**Researcher:** What surface does this 72-residue minibinder cover on its target, an NADP oxidoreductase from Actinomycetes?

Target: MPVVAQYGDALAGKVIVDISNPFNSTFDGLAHREETSIAQEVAKAAPASASVVKAFNTVFRHVLEKGRPNVFLAGDNPQAKANVEGFIESLGLRPLDVGGLKMAHWLEGAGVVTVGLANHGVGNLDFALSITELPV

Starting binder: MDFDDLVLSHAVRDDGVYGPAIFDLDDEEPQTVELSDGVTATARWVDGVLTLEVRRADGSVEPILTLRRRPS

Predicted starting complex, target first:
Amino acid sequence: MPVVAQYGDALAGKVIVDISNPFNSTFDGLAHREETSIAQEVAKAAPASASVVKAFNTVFRHVLEKGRPNVFLAGDNPQAKANVEGFIESLGLRPLDVGGLKMAHWLEGAGVVTVGLANHGVGNLDFALSITELPV
Amino acid sequence: MDFDDLVLSHAVRDDGVYGPAIFDLDDEEPQTVELSDGVTATARWVDGVLTLEVRRADGSVEPILTLRRRPS
């Protein structure tokens, strides 16, 4: 992450929202193979006072713009997550917190699942992953 | 709600280079970051719509993200 280090103190105290999907060249997996993520690598390179939140990576651009998808997020700093949730809500979307920043690896995996569904079971791009809640 | 502490980060994959472009969310002016020779990323707000796109050396443009503010 040399580009992150080049921003230096400009990132101090910021909440960095990572939207990246490091797909492999065949779009059936991730380019990295360990339990890392782009979000975790950004966090390693960022100033200690910055916080990283993974968000928006699991939804196709068209659906984010025109639909009302749920948006999954992950991060280690509770206040940083609250700020990102407020931003997501300002877009009219529902934030769904999946936990600490290590969960960004699994959100990148959910991006792979989304592409897999587009190419197989669903067969189109006009959808997003969501949760089904049972009636109380 | 004030979002001036938020920045967007998108990692752009190019042959041999994998680094994020970083953009302020509260800046209404277009923001362009050069990622490598001939590859740029641009974020801009137009009428409540944020767009992020990557322009590659061959002139092709890849749209990355589009977020629409919902009016009250």

**Modeller:** It covers a β-strand and the largely hydrophobic helices and loops around it. The binder's first strand pairs with target V15 to I19, while its second and sixth strands lie on either side. All structures and outcomes here are computed predictions, with no binding measurements behind them.

**Researcher:** Binder R13, on the first strand, hydrogen-bonds to the backbone of target F23. What does R13F do?

**Modeller:** It ranks about level with the start and is not kept. The ring rests against target N21, P22 and I38, perhaps offsetting the lost hydrogen bond.

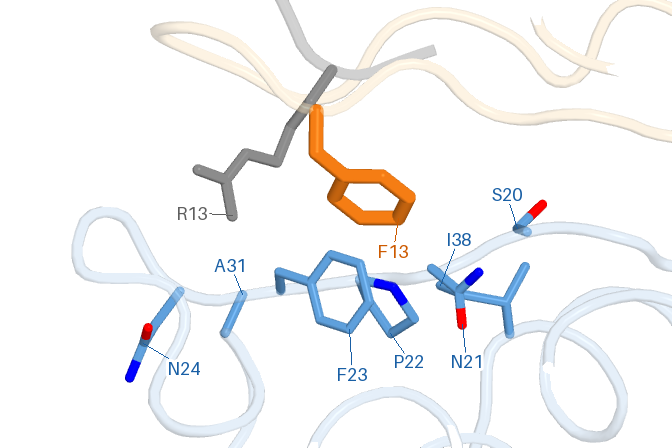
R13F near target P22, F23 and I38, with the old side chain gray, the new one orange and target residues blue. In every panel, a dashed line is a polar contact in that particular model; the text follows the consensus of the predictions, so the two can differ.

**Researcher:** And D2I, at a loop position with no lasting target contact?

**Modeller:** It scores below the start. Isoleucine finds no steady partner either, and the small shifts elsewhere offer no clear explanation.

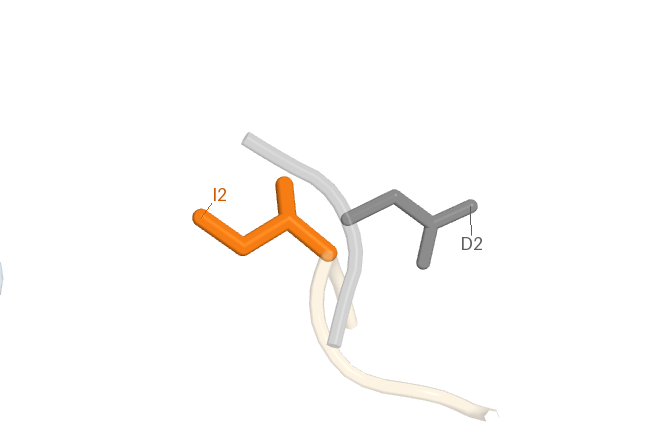
D2I, with no target residue close enough to draw.

**Researcher:** What about L8E/Y18I/P63G/L67A? Binder L8 touches target V17, Y18 grazes target M1, P63 meets target R61, and L67 sits among target F56, L64, F87 and L91.

**Modeller:** This candidate ranks far lower and cannot be reliably placed on the target. Adding charge beside a valine and shrinking a well-packed leucine are plausible causes, though neither is isolated.

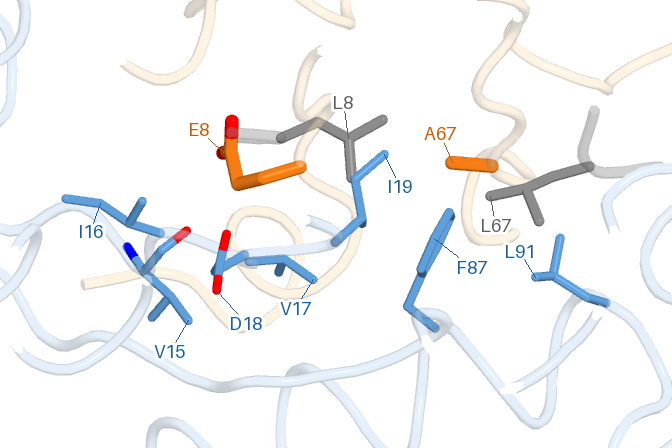
L67A and L8E, laid onto the earlier pose, near target V17, F87 and L91.

**Researcher:** Binder I64, on the sixth strand, only brushes target I19 and R61. How does I64L fare?

**Modeller:** It is predicted to impair binding greatly. Leucine just skims target R61, and hydrogen bonds to target F23 and Y7 disappear elsewhere. Isoleucine's β-branching may help hold the strand in shape.

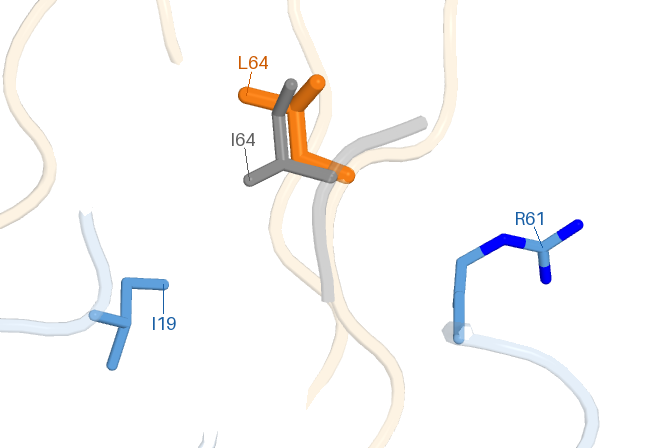
I64L beside target I19 and R61.

**Researcher:** What if L67W enlarges the residue nestled among target F56, L64, F87 and L91?

**Modeller:** That is expected to be a much weaker binder. Tryptophan keeps those partners and adds target I19, but binder L8 leaves target V17. The pocket probably cannot take the ring without disturbing nearby packing.

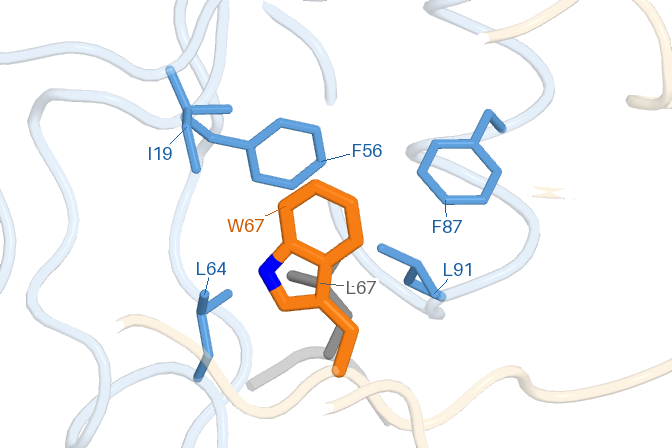
L67W among target I19, F56, L64, F87 and L91.

**Researcher:** Consider F3I/S9V/A11Q/L67N. Besides that pocket residue, it changes F3, against target G86, F87 and S90; S9, backbone-paired with target V17 and I19; and A11, which meets target S20 and I38.

**Modeller:** It scores far below the start, with no dependable binding arrangement. Polar asparagine seems ill-suited to the oily pocket, but any of the replacements could contribute.

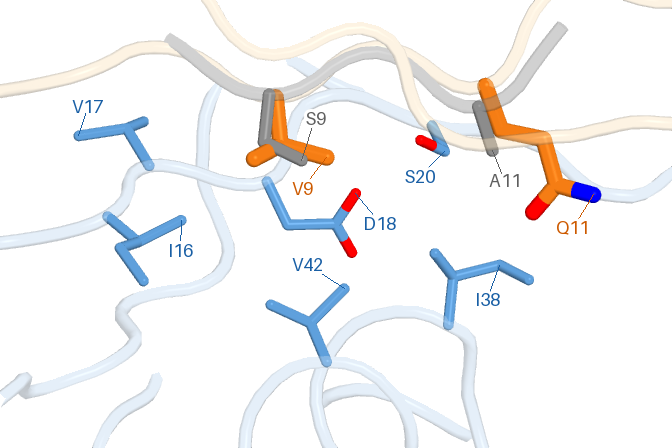
S9V and A11Q near target V17, S20 and I38.

**Researcher:** Binder R70, in a loop, touches target L91 and lies near the like-charged target R68. Does R70L matter?

**Modeller:** Predicted binding hardly changes, so the starting design stays. Leucine contacts target S90, L91 and G92 and forms a backbone hydrogen bond with that serine. The repulsion it removes may cost little.

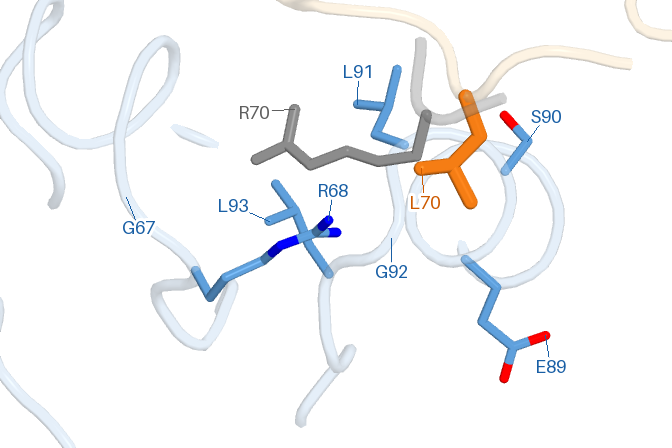
R70L near target R68, S90, L91 and G92.

**Researcher:** And D5N/L8I/I22L/P63T? Binder D5 hydrogen-bonds to target V15 and N83, while I22 bonds to target Y7 and touches target L11. L8 and P63 meet target V17 and R61, respectively.

**Modeller:** It ranks far lower. New contacts form with target I19, A10 and R61, but hydrogen bonds to target N83 and F23 go. These exchanges do not single out a cause.

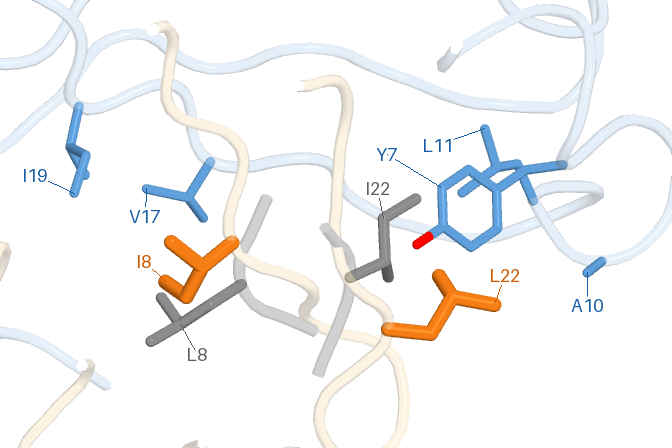
I22L and L8I near target Y7, L11, V17 and I19, with the old binder laid onto the new pose.

**Researcher:** What of V7W/L8Y/G19M/I22W? Binder V7 and L8 line target K14 to V17, G19 grazes target V3, and I22 meets target Y7 and L11.

**Modeller:** A much weaker binder is expected, and its placement is uncertain. So much added bulk may keep the strands from pairing.

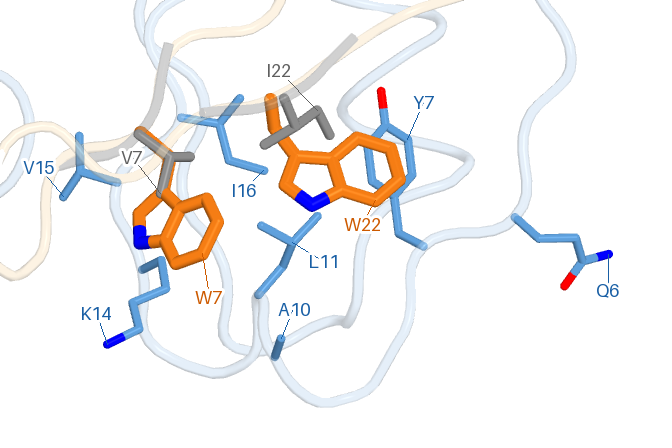
V7W and I22W near target Y7, L11, K14 and I16.

**Researcher:** Binder R69, in a loop, scarcely reaches target S90 and L91. What happens with R69H?

**Modeller:** It ranks lower. Histidine makes the same glancing contacts, and binder I22 loses target L11, with no obvious link between the two.

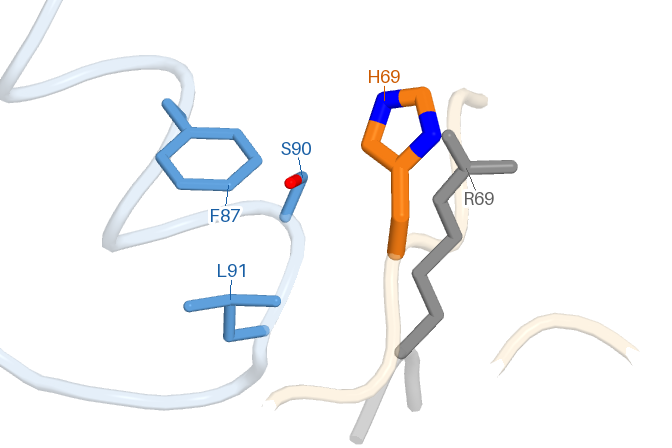
R69H near target F87, S90 and L91.

**Researcher:** How about F3S/S9F/L25Y/T66R? Binder F3 and L25 lean on target F87, S9 pairs with the target strand, and T66 hydrogen-bonds to target R61 and E65.

**Modeller:** It scores far below the start. Binder F9 gains broad packing, including target I38 and V42, Y25 keeps target F87, and R66 forms a salt bridge with target E65. However, S3 loses its hold and T66's original hydrogen bonds vanish, which may outweigh the gains.

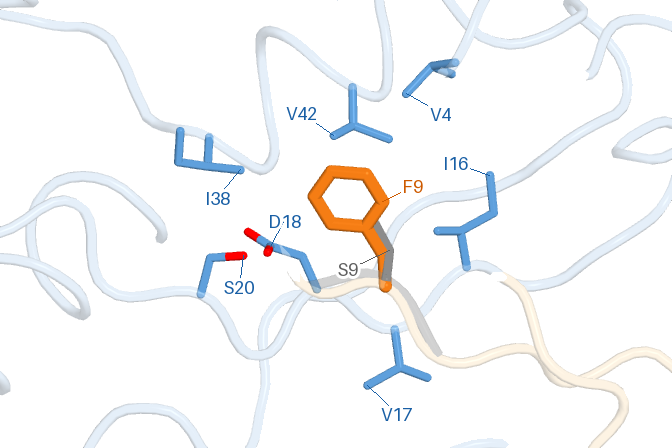
S9F near target V4, I16, I38 and V42.

**Researcher:** Binder G19, on the second strand, hardly meets target V3. What does G19Q do?

**Modeller:** It is predicted to improve binding and becomes the best design so far. Glutamine rests against target V3, and binder Y18 takes over from R13 in bonding to the backbone of target F23. Replacing flexible glycine may also steady the strand.

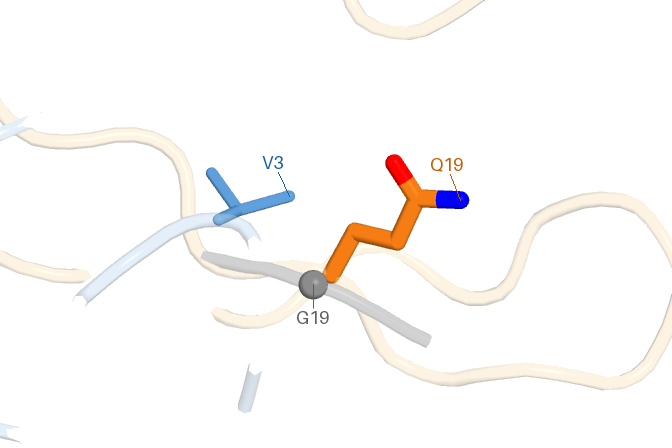
G19Q beside target V3.

**Researcher:** From there, what about Q19N/I22V/V33F/R70M? Binder Q19 touches target V3, I22 meets target Y7 and L11, V33 brushes that tyrosine, and R70 now contacts target S90 to G92.

**Modeller:** It ranks far lower than the G19Q design. Binder F33 settles against target Y7 and M70 stays in place, but N19 and V22 lose contacts. Weaker second-strand packing is one possible cause.

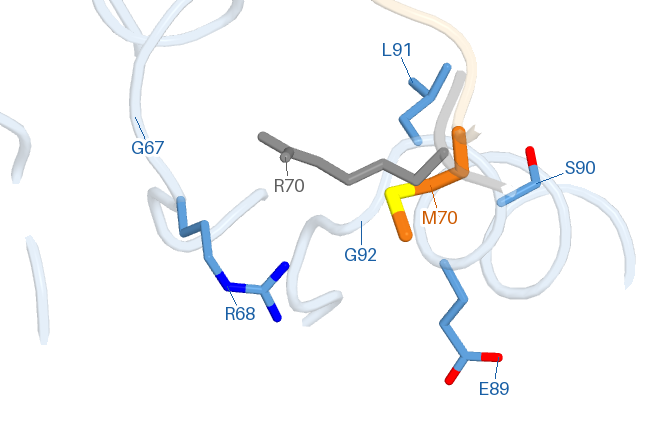
R70M near target R68, S90, L91 and G92.

**Researcher:** And D5Y/A21S/R69S/R70L? Binder D5 bonds to target V15 and N83, A21 grazes target Y7, and both arginines lie by target S90 and L91.

**Modeller:** The set is predicted to impair binding severely. Binder Y5 trades the hydrogen bond to target N83 for packing, while the second strand loses contacts with target V3, L11 and I38. No single replacement can be blamed.

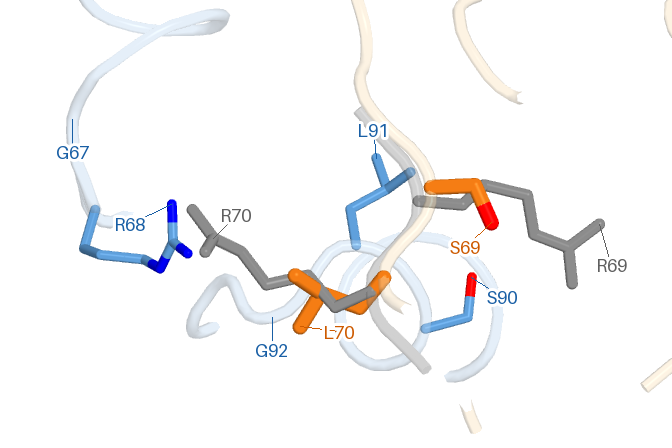
R70L and R69S near target S90, L91 and G92.

**Researcher:** What about D5N/A11L/I22A/D24A? Binder D5 bonds to target V15 and N83, A11 meets target S20 and I38, I22 meets target Y7 and L11, and D24 skims target K14.

**Modeller:** This is expected to be a stronger binder, and all four replacements carry forward with G19Q. Binder L11 reaches target V4 and V42 as well as I38, and binder S9 hydrogen-bonds to target Y7. N5 keeps its backbone bond, while A22 and A24 make little contact and Q19 leaves target V3. Leucine plausibly fills a hydrophobic hollow, though its contribution is not isolated.

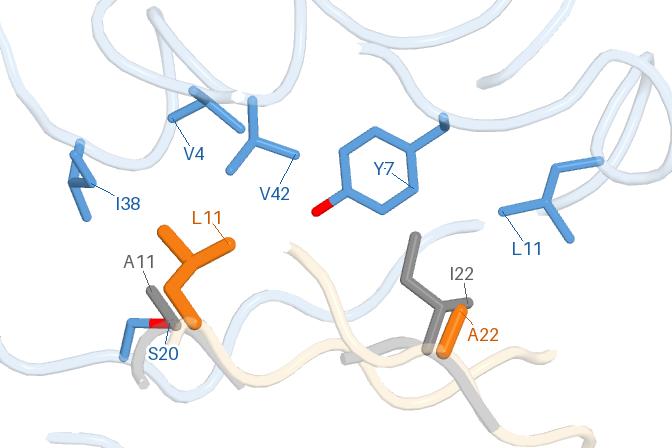
A11L and I22A near target V4, Y7, L11, I38 and V42.

**Researcher:** On that design, consider F3W/R13M/Y18M/R68F. Binder F3 covers target G86, F87 and S90, R13 grazes target A31, and R68 forms a salt bridge with target E65. Y18 now backbone-pairs with target V3 and A5 and touches target V4, P22 and I38.

**Modeller:** It scores far below the best design so far. Binder M18 touches only target M1, W3 keeps only target F87, M13 has no steady partner, and the salt bridge goes. Losing the tyrosine's network may be especially costly.

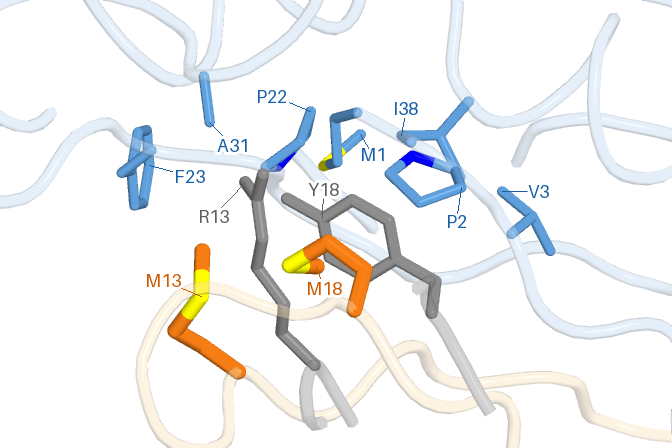
Y18M and R13M near target M1, V3, P22, A31 and I38.

**Researcher:** Binder A22 only brushes target Y7 and L11. How does A22L compare?

**Modeller:** It ranks lower. Leucine reaches target L11, but binder S9 loses its bond to target Y7, and binder L6 leaves target N83 and V84. In this design, a small residue may leave that tyrosine room to settle.

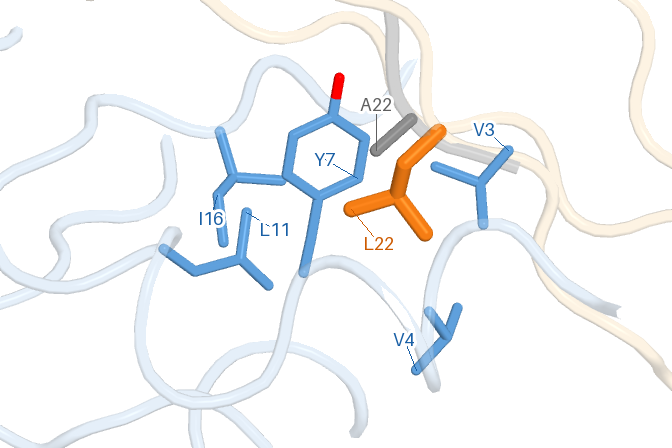
A22L near target Y7, L11 and I16.

**Researcher:** And D4E/L8N/L11V/V17K? Binder D4 grazes target K14, L8 touches target V17, L11 fills the hollow by target I38, and binder V17 rests on target M1 and A5.

**Modeller:** The prediction is a much weaker binder. Binder E4 stays marginal, N8 shifts to target I19, V11 no longer reaches target V4 or V42, and K17 has no lasting contact. The combined loss of hydrophobic packing probably matters.

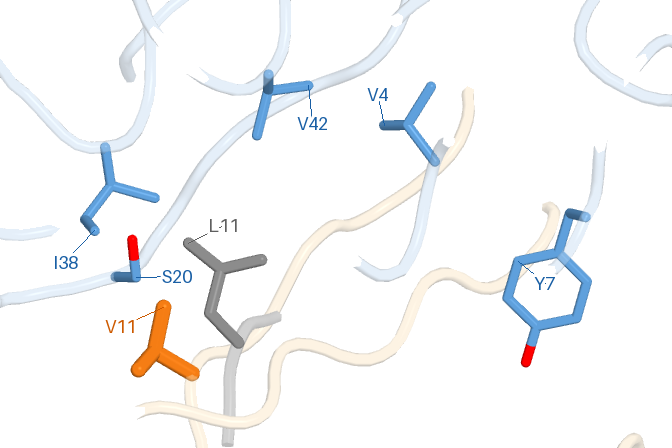
L11V near target V4, S20, I38 and V42.

**Researcher:** What does F3L do to the loop lying on target G86, F87 and S90?

**Modeller:** It scores about the same and is not adopted. Leucine keeps only target F87, but binder M1 moves onto target G86 and F87, possibly compensating.

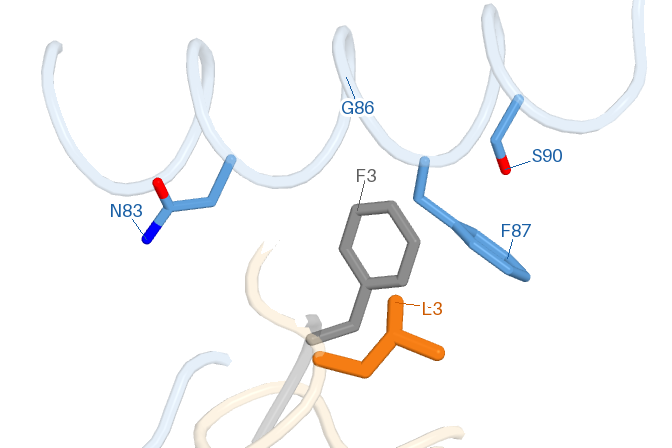
F3L near target N83, G86, F87 and S90.

**Researcher:** Which design is best overall?

**Modeller:** The one carrying D5N/A11L/G19Q/I22A/D24A, which ranks far higher than the start and has a confidently predicted interface.

Its sequence: MDFDNLVLSHLVRDDGVYQPAAFALDDEEPQTVELSDGVTATARWVDGVLTLEVRRADGSVEPILTLRRRPS

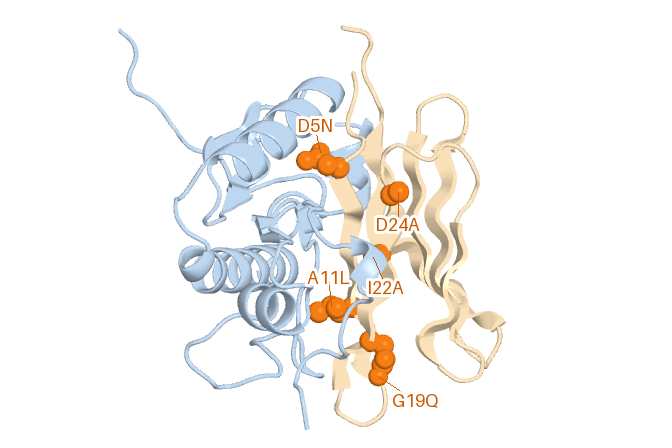
The final complex, with the target pale blue, the binder pale orange and side chains that differ from the start as orange spheres.

**Researcher:** So what does this target want from a binder?

**Modeller:** The predictions favor backbone pairing from binder positions 5, 7 and 9 to target V15, V17 and I19, flanked by hydrophobic side chains of fitting size. That means leucines at binder 6 and 8 along the strand, at 11 against target V4, I38 and V42, and at 67 among target F56, L64, F87 and L91. Either phenylalanine or leucine serves at binder 3.

They also favor glutamine over glycine at binder 19, alanine over leucine at 22, and isoleucine over leucine at 64. Binder Y18, T66 and R68 look worth keeping for their hydrogen bonds and salt bridge, though that evidence comes from combined replacements. Avoid tryptophan at 67 and, less certainly, small or polar residues at the hydrophobic anchors and heavy bulk along the paired strand. Extra contacts alone do not ensure better predicted binding.